The target is a winged helix DNA-binding domain-containing protein from Micrococcales, and the binder is a nanobody.

Target sequence: MNDDGFDPVIHPLARLRICALLDPVHHEAFATVRGLLGFTDSTLSKHIRVLIDAGYLEPTNAGRSGRRPVTLAMTRAGRESFHRHIEALNQLAGTPKETNP

Starting nanobody: EVQLVESGGGLVQPGGSLRLSCAASGSISNIFLMAWYRQAPGKGRELVAGINIRGRAVYADSVKGRFTISRDNAKNTLYLQMNSLRPEDTAVYYCAFGIEPSGSTIVKIYWGQGTLVTVSS

Modelled complex:
Amino acid sequence: MNDDGFDPVIHPLARLRICALLDPVHHEAFATVRGLLGFTDSTLSKHIRVLIDAGYLEPTNAGRSGRRPVTLAMTRAGRESFHRHIEALNQLAGTPKETNP
Amino acid sequence: EVQLVESGGGLVQPGGSLRLSCAASGSISNIFLMAWYRQAPGKGRELVAGINIRGRAVYADSVKGRFTISRDNAKNTLYLQMNSLRPEDTAVYYCAFGIEPSGSTIVKIYWGQGTLVTVSS
């Protein structure tokens, strides 16, 4: 975790969009997230792996009978990091405080 | 800033139809997602349907074949045609726009205030 809430795992646009989609729901189908965000299977899978390894998504159906569908869900830590990250970005965009002339 | 205003909710009998509209106004630049969500009493919010930046529609299994999402890009308006309504479709329906301001890494989801759909005999 960096200062000011910025999270380099979430910051890449692809993962930022994934988190934004998963934040309002308890879970979502892999295929639905792929379709909504316009990813290939391999691209979404790579980003999901990074988020799982960071502890931000629940582990998926590794060890299932090889079936798909896969269900995606953010962990509490993932939601907290995502919200802190968005707040940090909003403060930069809103630069509400200082004028550093 | 973006404001979303939903309309079209109401009370309807099972088997009936409603058409929801969501008009977006404000500083709208790069829309990466337009979607309808719903939340029934005592339940979590769930996706109903969405349109990605390439115009492809995606639907929750529970509404496939009954609901149709569409958009009017010139008016920044999102629609949801709901046919063959069932009591389990009763919920507050929210539109959501995922927006990335130009030249920015900021991703923000804007939400409407919601419109109530009640399906009851």

The target's site combines helical residues (L13, L16, R17, A20, L21, T32, G35, L36, L37, I86, L89, N90 and A93) with a loop carrying P24, V25, H26 and E28. All structures and outcomes here are computed, not measured. Numbering runs sequentially along each chain, without an antibody scheme. Each step edits the running best, initially the starting nanobody, and is compared with it.

## Step 1

What does L33Y/R54N/V58L, spanning CDR1 and CDR2, do?

Result: A predicted loss. Y33 keeps leucine's contact with target L21 but loses L36, while L58 retains only G35 from valine's patch of target T32, G35 and L36. N54 gives up a faint contact with target G38. Poorer coverage of L36 may be the cost.

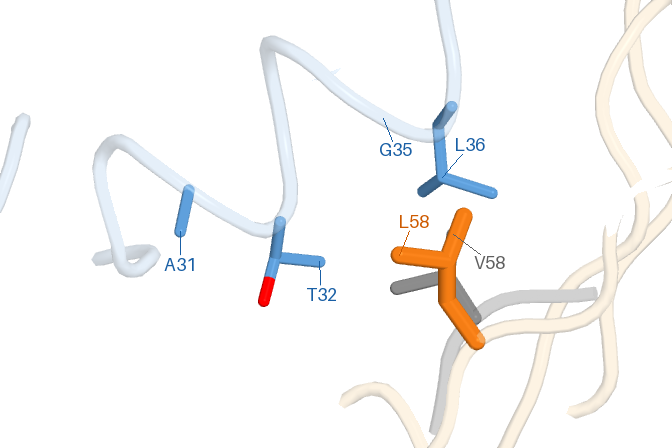
V58L beside target T32, G35 and L36, with the old side chain gray, the new one orange and target residues blue. Each close-up shows one of several predicted models, with close polar atoms joined by dashes; the text counts only contacts that most of the models share.

## Step 2

How does F32Y/N52D/R54Y fare in the same loops?

Result: It is expected to be a much weaker binder, and no reliable pose emerges. Binder F32 lay against target R17 and L37, and N52 hydrogen-bonded to the target's G35 backbone. Aspartate lacks asparagine's donor group, one possible cause.

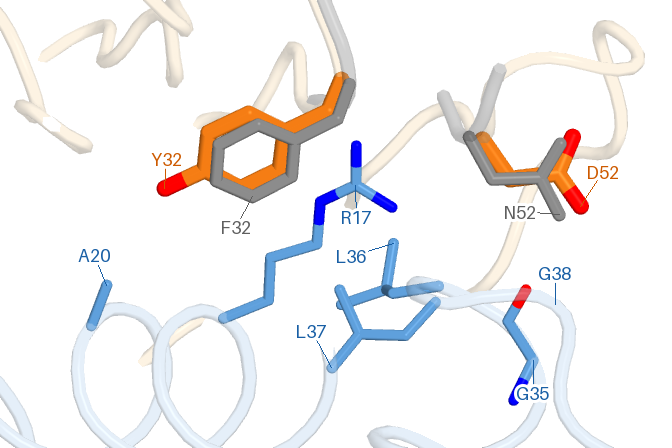
F32Y and N52D near target R17, G35, L36 and L37.

## Step 3

What follows from R54E/V58G in CDR2?

Result: A weaker binder is expected. E54 finds no lasting partner, and G58 only grazes target L36. Binder N52 loses target G35 and L36, and I109 loses A20, despite new framework contacts with target L21. Removing valine's side chain may loosen CDR2.

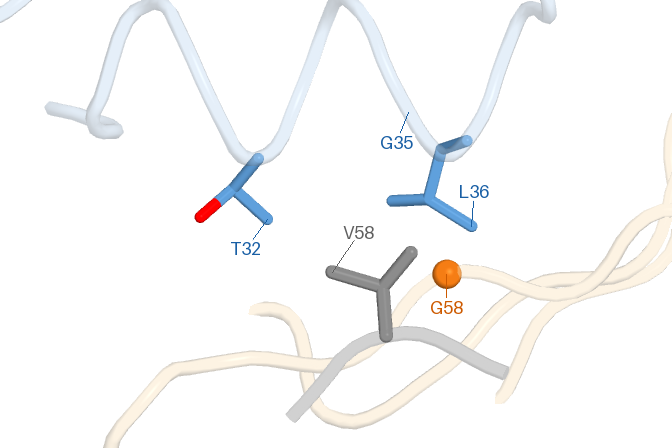
V58G beside target T32, G35 and L36.

## Step 4

What happens with E100D/I106Y/V107P in CDR3?

Result: A predicted gain, making this the running best. D100 keeps the salt bridge to target R17 but leaves L13, and Y106 meets target L89 as isoleucine did. P107 extends valine's contact with target L16 to L13 and R17, while binder T105 leaves target H11. Proline may also stiffen the loop, though the edits share the credit.

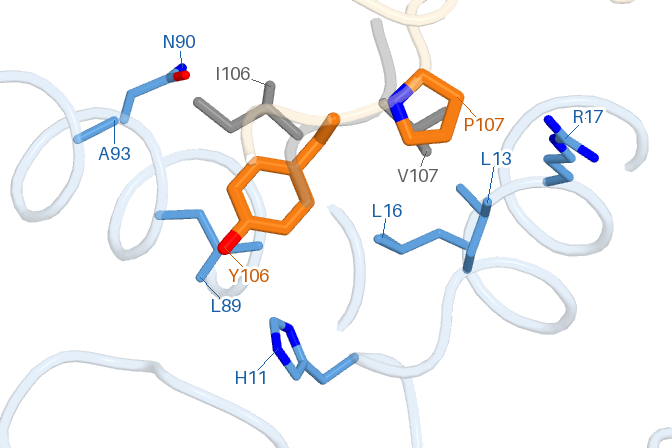
V107P and I106Y near target L13, L16, R17 and L89.

## Step 5

Does V58S in CDR2 make a difference?

Result: Predicted binding is about unchanged, and valine stays. Serine keeps target L36 and hydrogen-bonds to T32, perhaps offsetting lost nonpolar contact. Binder R56 now meets target G35 but approaches the like-charged R34.

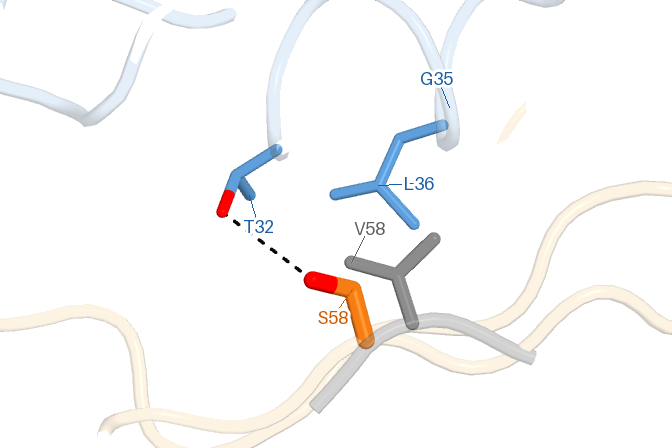
V58S beside target T32, G35 and L36.

## Step 6

What comes of I109L in CDR3?

Result: This is expected to be a stronger binder and becomes the running best. Isoleucine rested against target A20, whereas leucine only brushes A20 and P24. These contacts do not explain the gain.

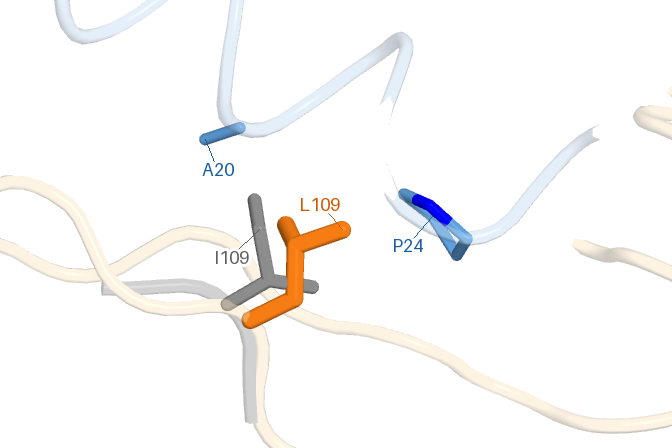
I109L beside target A20 and P24.

## Step 7

How does N52T/P107M/L109V, across CDR2 and CDR3, compare?

Result: The predicted loss is large. T52 keeps target L36 but loses the hydrogen bond to G35, possibly because threonine is too short. M107 keeps target L16 and R17 without L13, and V109 just grazes A20. Added contacts from binder L33 and D100 do not compensate.

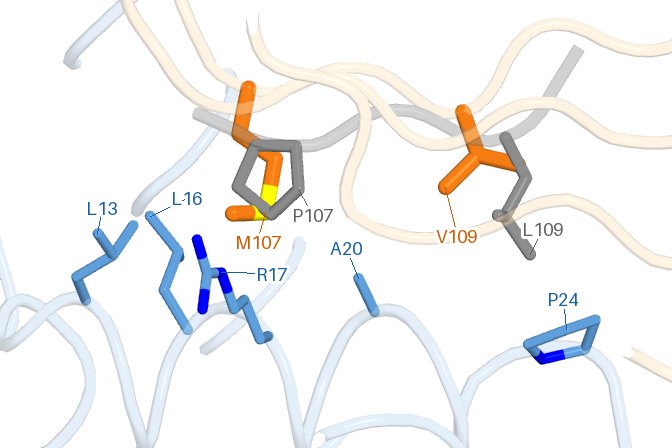
P107M and L109V near target L13, L16, R17, A20 and P24.

## Step 8

What is the effect of F32L in CDR1?

Result: This one edit brings a large predicted loss. Leucine still touches target R17 but misses L37, and neighbouring binder L33 loses target L36. Phenylalanine's broad ring seems needed to span R17 and L37.

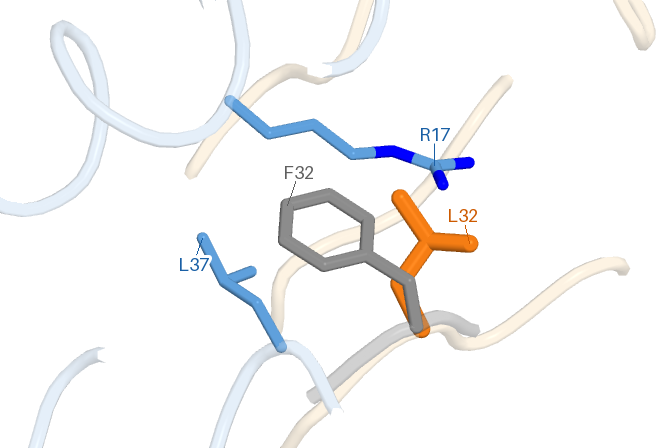
F32L beside target R17 and L37.

## Step 9

What about F32Q/N52M/Y106K, one edit in each CDR?

Result: Expect a much weaker binder, whose placement is uncertain. The edits remove the F32 ring, the N52 amide and Y106, which in the running best now contacts target I86 and N90 and hydrogen-bonds to target E98. Any of these could matter.

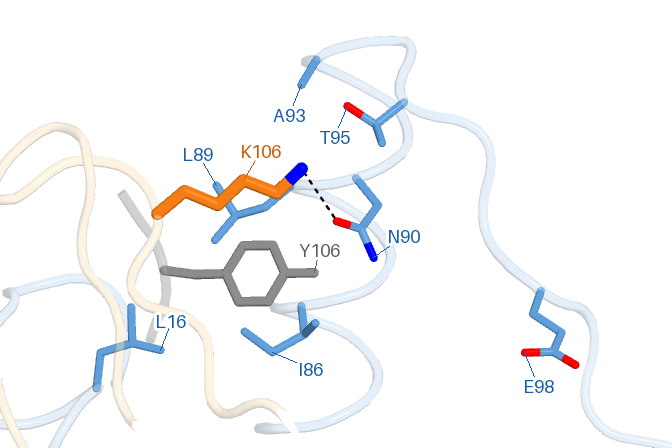
Y106K near target I86, N90 and E98.

## Step 10

Where does N52D/Y106L/P107I, in CDR2 and CDR3, lead?

Result: To a large predicted loss. D52 cannot donate the hydrogen bond to target G35 and only skims G35 and L36. L106 touches target L89 and N90 but gives up I86 and E98, while I107 keeps target L16 and R17 but loses L13.

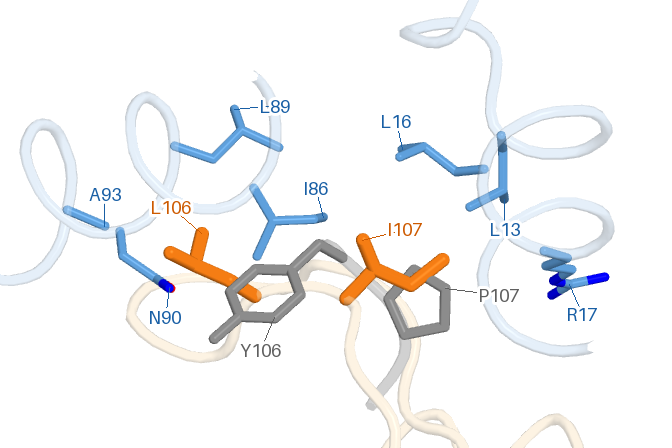
Y106L and P107I near target L13, L16, R17, L89 and N90.

## Step 11

How does L33W/Y106N, in CDR1 and CDR3, perform?

Result: It is expected to be a much weaker binder. The pose shifts, and although W33 touches target L21 as well as L36, N106 retains only a slight contact with N90. Binder P101 replaces P107 against target L16 and R17, and binder L47 leaves target L36. Tryptophan's bulk or tyrosine's removal could drive the rearrangement.

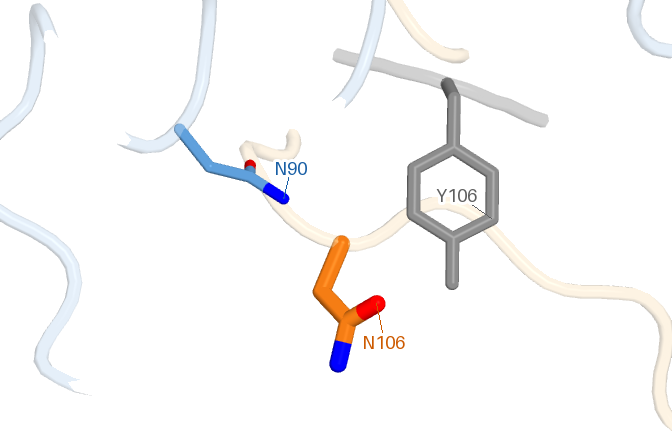
Y106N near target N90, with the old binder laid onto the new pose.

## Step 12

What does F32Y/G50V/D100L do across the three CDRs?

Result: A large loss is predicted, with no dependable pose. Leucine cannot replace the salt bridge to target R17. Valine adds bulk where glycine skimmed target L36, and tyrosine adds a hydroxyl to the ring facing target L37, but their separate effects are unknown.

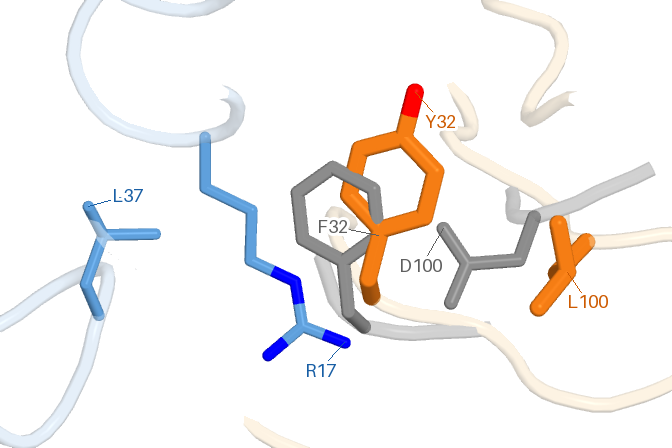
F32Y and D100L near target R17 and L37, with the variant laid onto the earlier design's pose.

## Step 13

What follows from D100E/Y106F in CDR3?

Result: A predicted loss. E100 keeps the bridge to target R17 and adds L13. F106 contacts target I86, L89 and N90 but lacks the hydroxyl that bonded to E98. That missing bond or glutamate's extra length may be responsible.

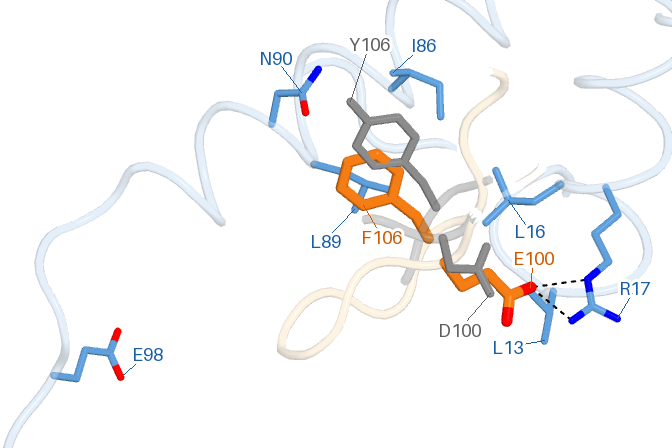
Y106F and D100E near target L13, R17, I86, L89, N90 and E98.

## Step 14

How does N52T/D100F/Y106V, in CDR2 and CDR3, turn out?

Result: A far weaker binder is expected, and it cannot be placed reliably. The side chains that made polar links to target G35, R17 and E98 are all replaced, which plausibly leaves too little to orient the nanobody.

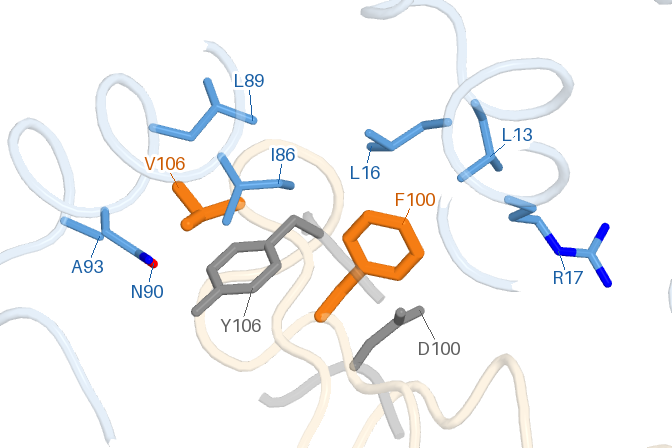
Y106V and D100F near target R17, I86, L89 and N90.

## Step 15

What does D100W in CDR3 do alone?

Result: It gives a large predicted loss and no trustworthy pose. Tryptophan removes the charge that paired with target R17 and probably crowds the space beside it.

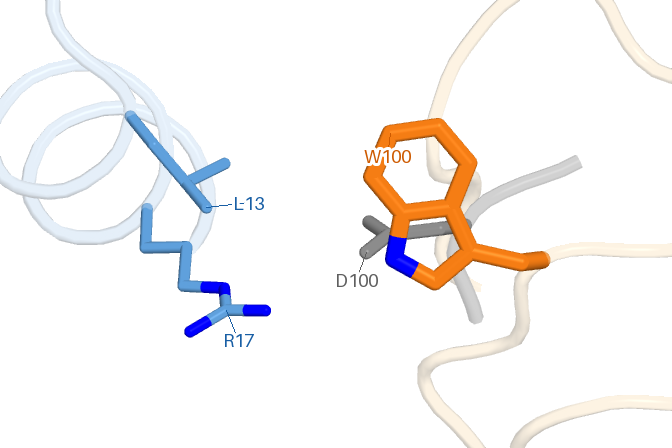
D100W near target L13 and R17, with the variant laid onto the earlier design's pose.

## Step 16

And D100G at the same position?

Result: A predicted loss, milder than with tryptophan. Glycine trades the salt bridge for a backbone hydrogen bond to target R17, while binder P101 and L109 settle against target L13 and A20. Together, these two steps suggest that losing the charge hurts and adding bulk hurts further.

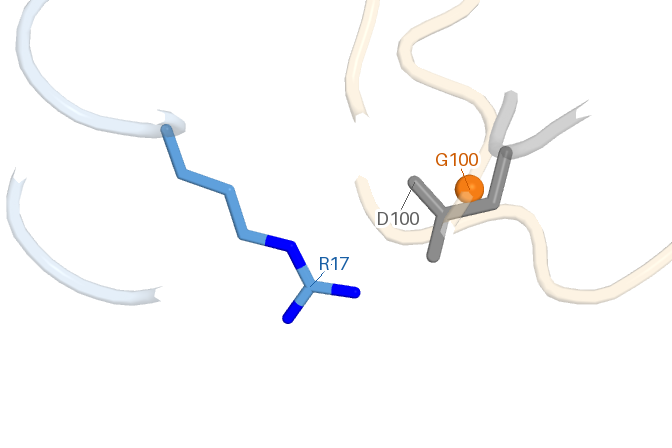
D100G beside target R17.

## Step 17

What happens with R56T/G98H, in CDR2 and CDR3?

Result: A predicted gain, and both edits are kept. Neither old residue had a lasting contact. Now T56 lightly touches target G35 and L36, and H98 brushes target A20, L21 and P24. The pose shifts, bringing binder Y37 against target P24 and letting binder R45 hydrogen-bond to the P24 backbone. Binder N52 moves its hydrogen bond from target G35 to the L36 backbone, though both it and binder L47 lose their packing against L36. The better seating on the target loop may explain the gain, but neither edit is isolated.

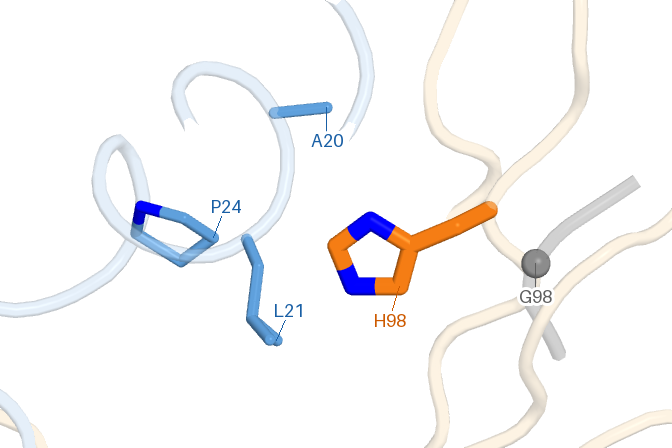
G98H near target A20, L21 and P24.

## What the predictions favor

The best design carries R56T/G98H/E100D/I106Y/V107P/I109L and is expected to be a much stronger binder than the start, with a confidently modelled interface.

Final nanobody: EVQLVESGGGLVQPGGSLRLSCAASGSISNIFLMAWYRQAPGKGRELVAGINIRGTAVYADSVKGRFTISRDNAKNTLYLQMNSLRPEDTAVYYCAFHIDPSGSTYPKLYWGQGTLVTVSS

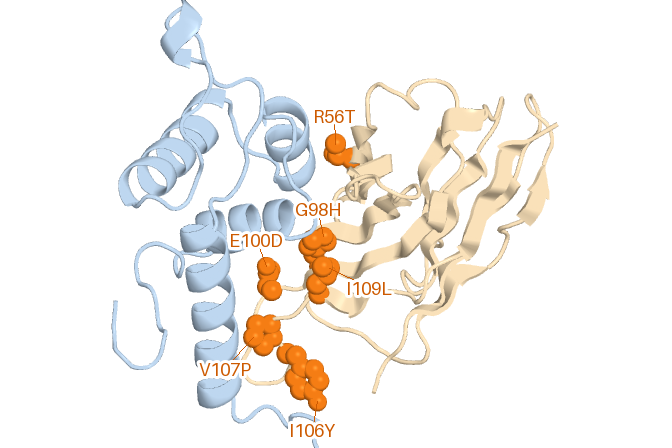
The final complex, with the target pale blue, the binder pale orange and side chains that differ from the start as orange spheres.

The clearest preferences surround target R17. The predictions favor an acidic residue at binder position 100, aspartate in the best design, and phenylalanine at binder position 32 spanning target R17 and L37.

Around target L36, they favor leucine at binder position 33, a small side chain such as valine or serine at 58, and asparagine at 52 to bond with the target backbone. Every replacement at 33 or 52 accompanies a predicted loss, though always alongside other edits.

In the final pose, binder framework residues Y37, R45 and W111 surround target P24, and binder L47 meets target E28. Binder P101 covers target L16, while P107 now lies against target I86 and L89. Binder Y106 and L109 belong to favored designs but are not among the main final contacts, so their roles are less certain.

The predictions argue against shrinking binder F32, giving up the N52 amide and, above all, replacing the acid facing target R17 with a bulky uncharged side chain.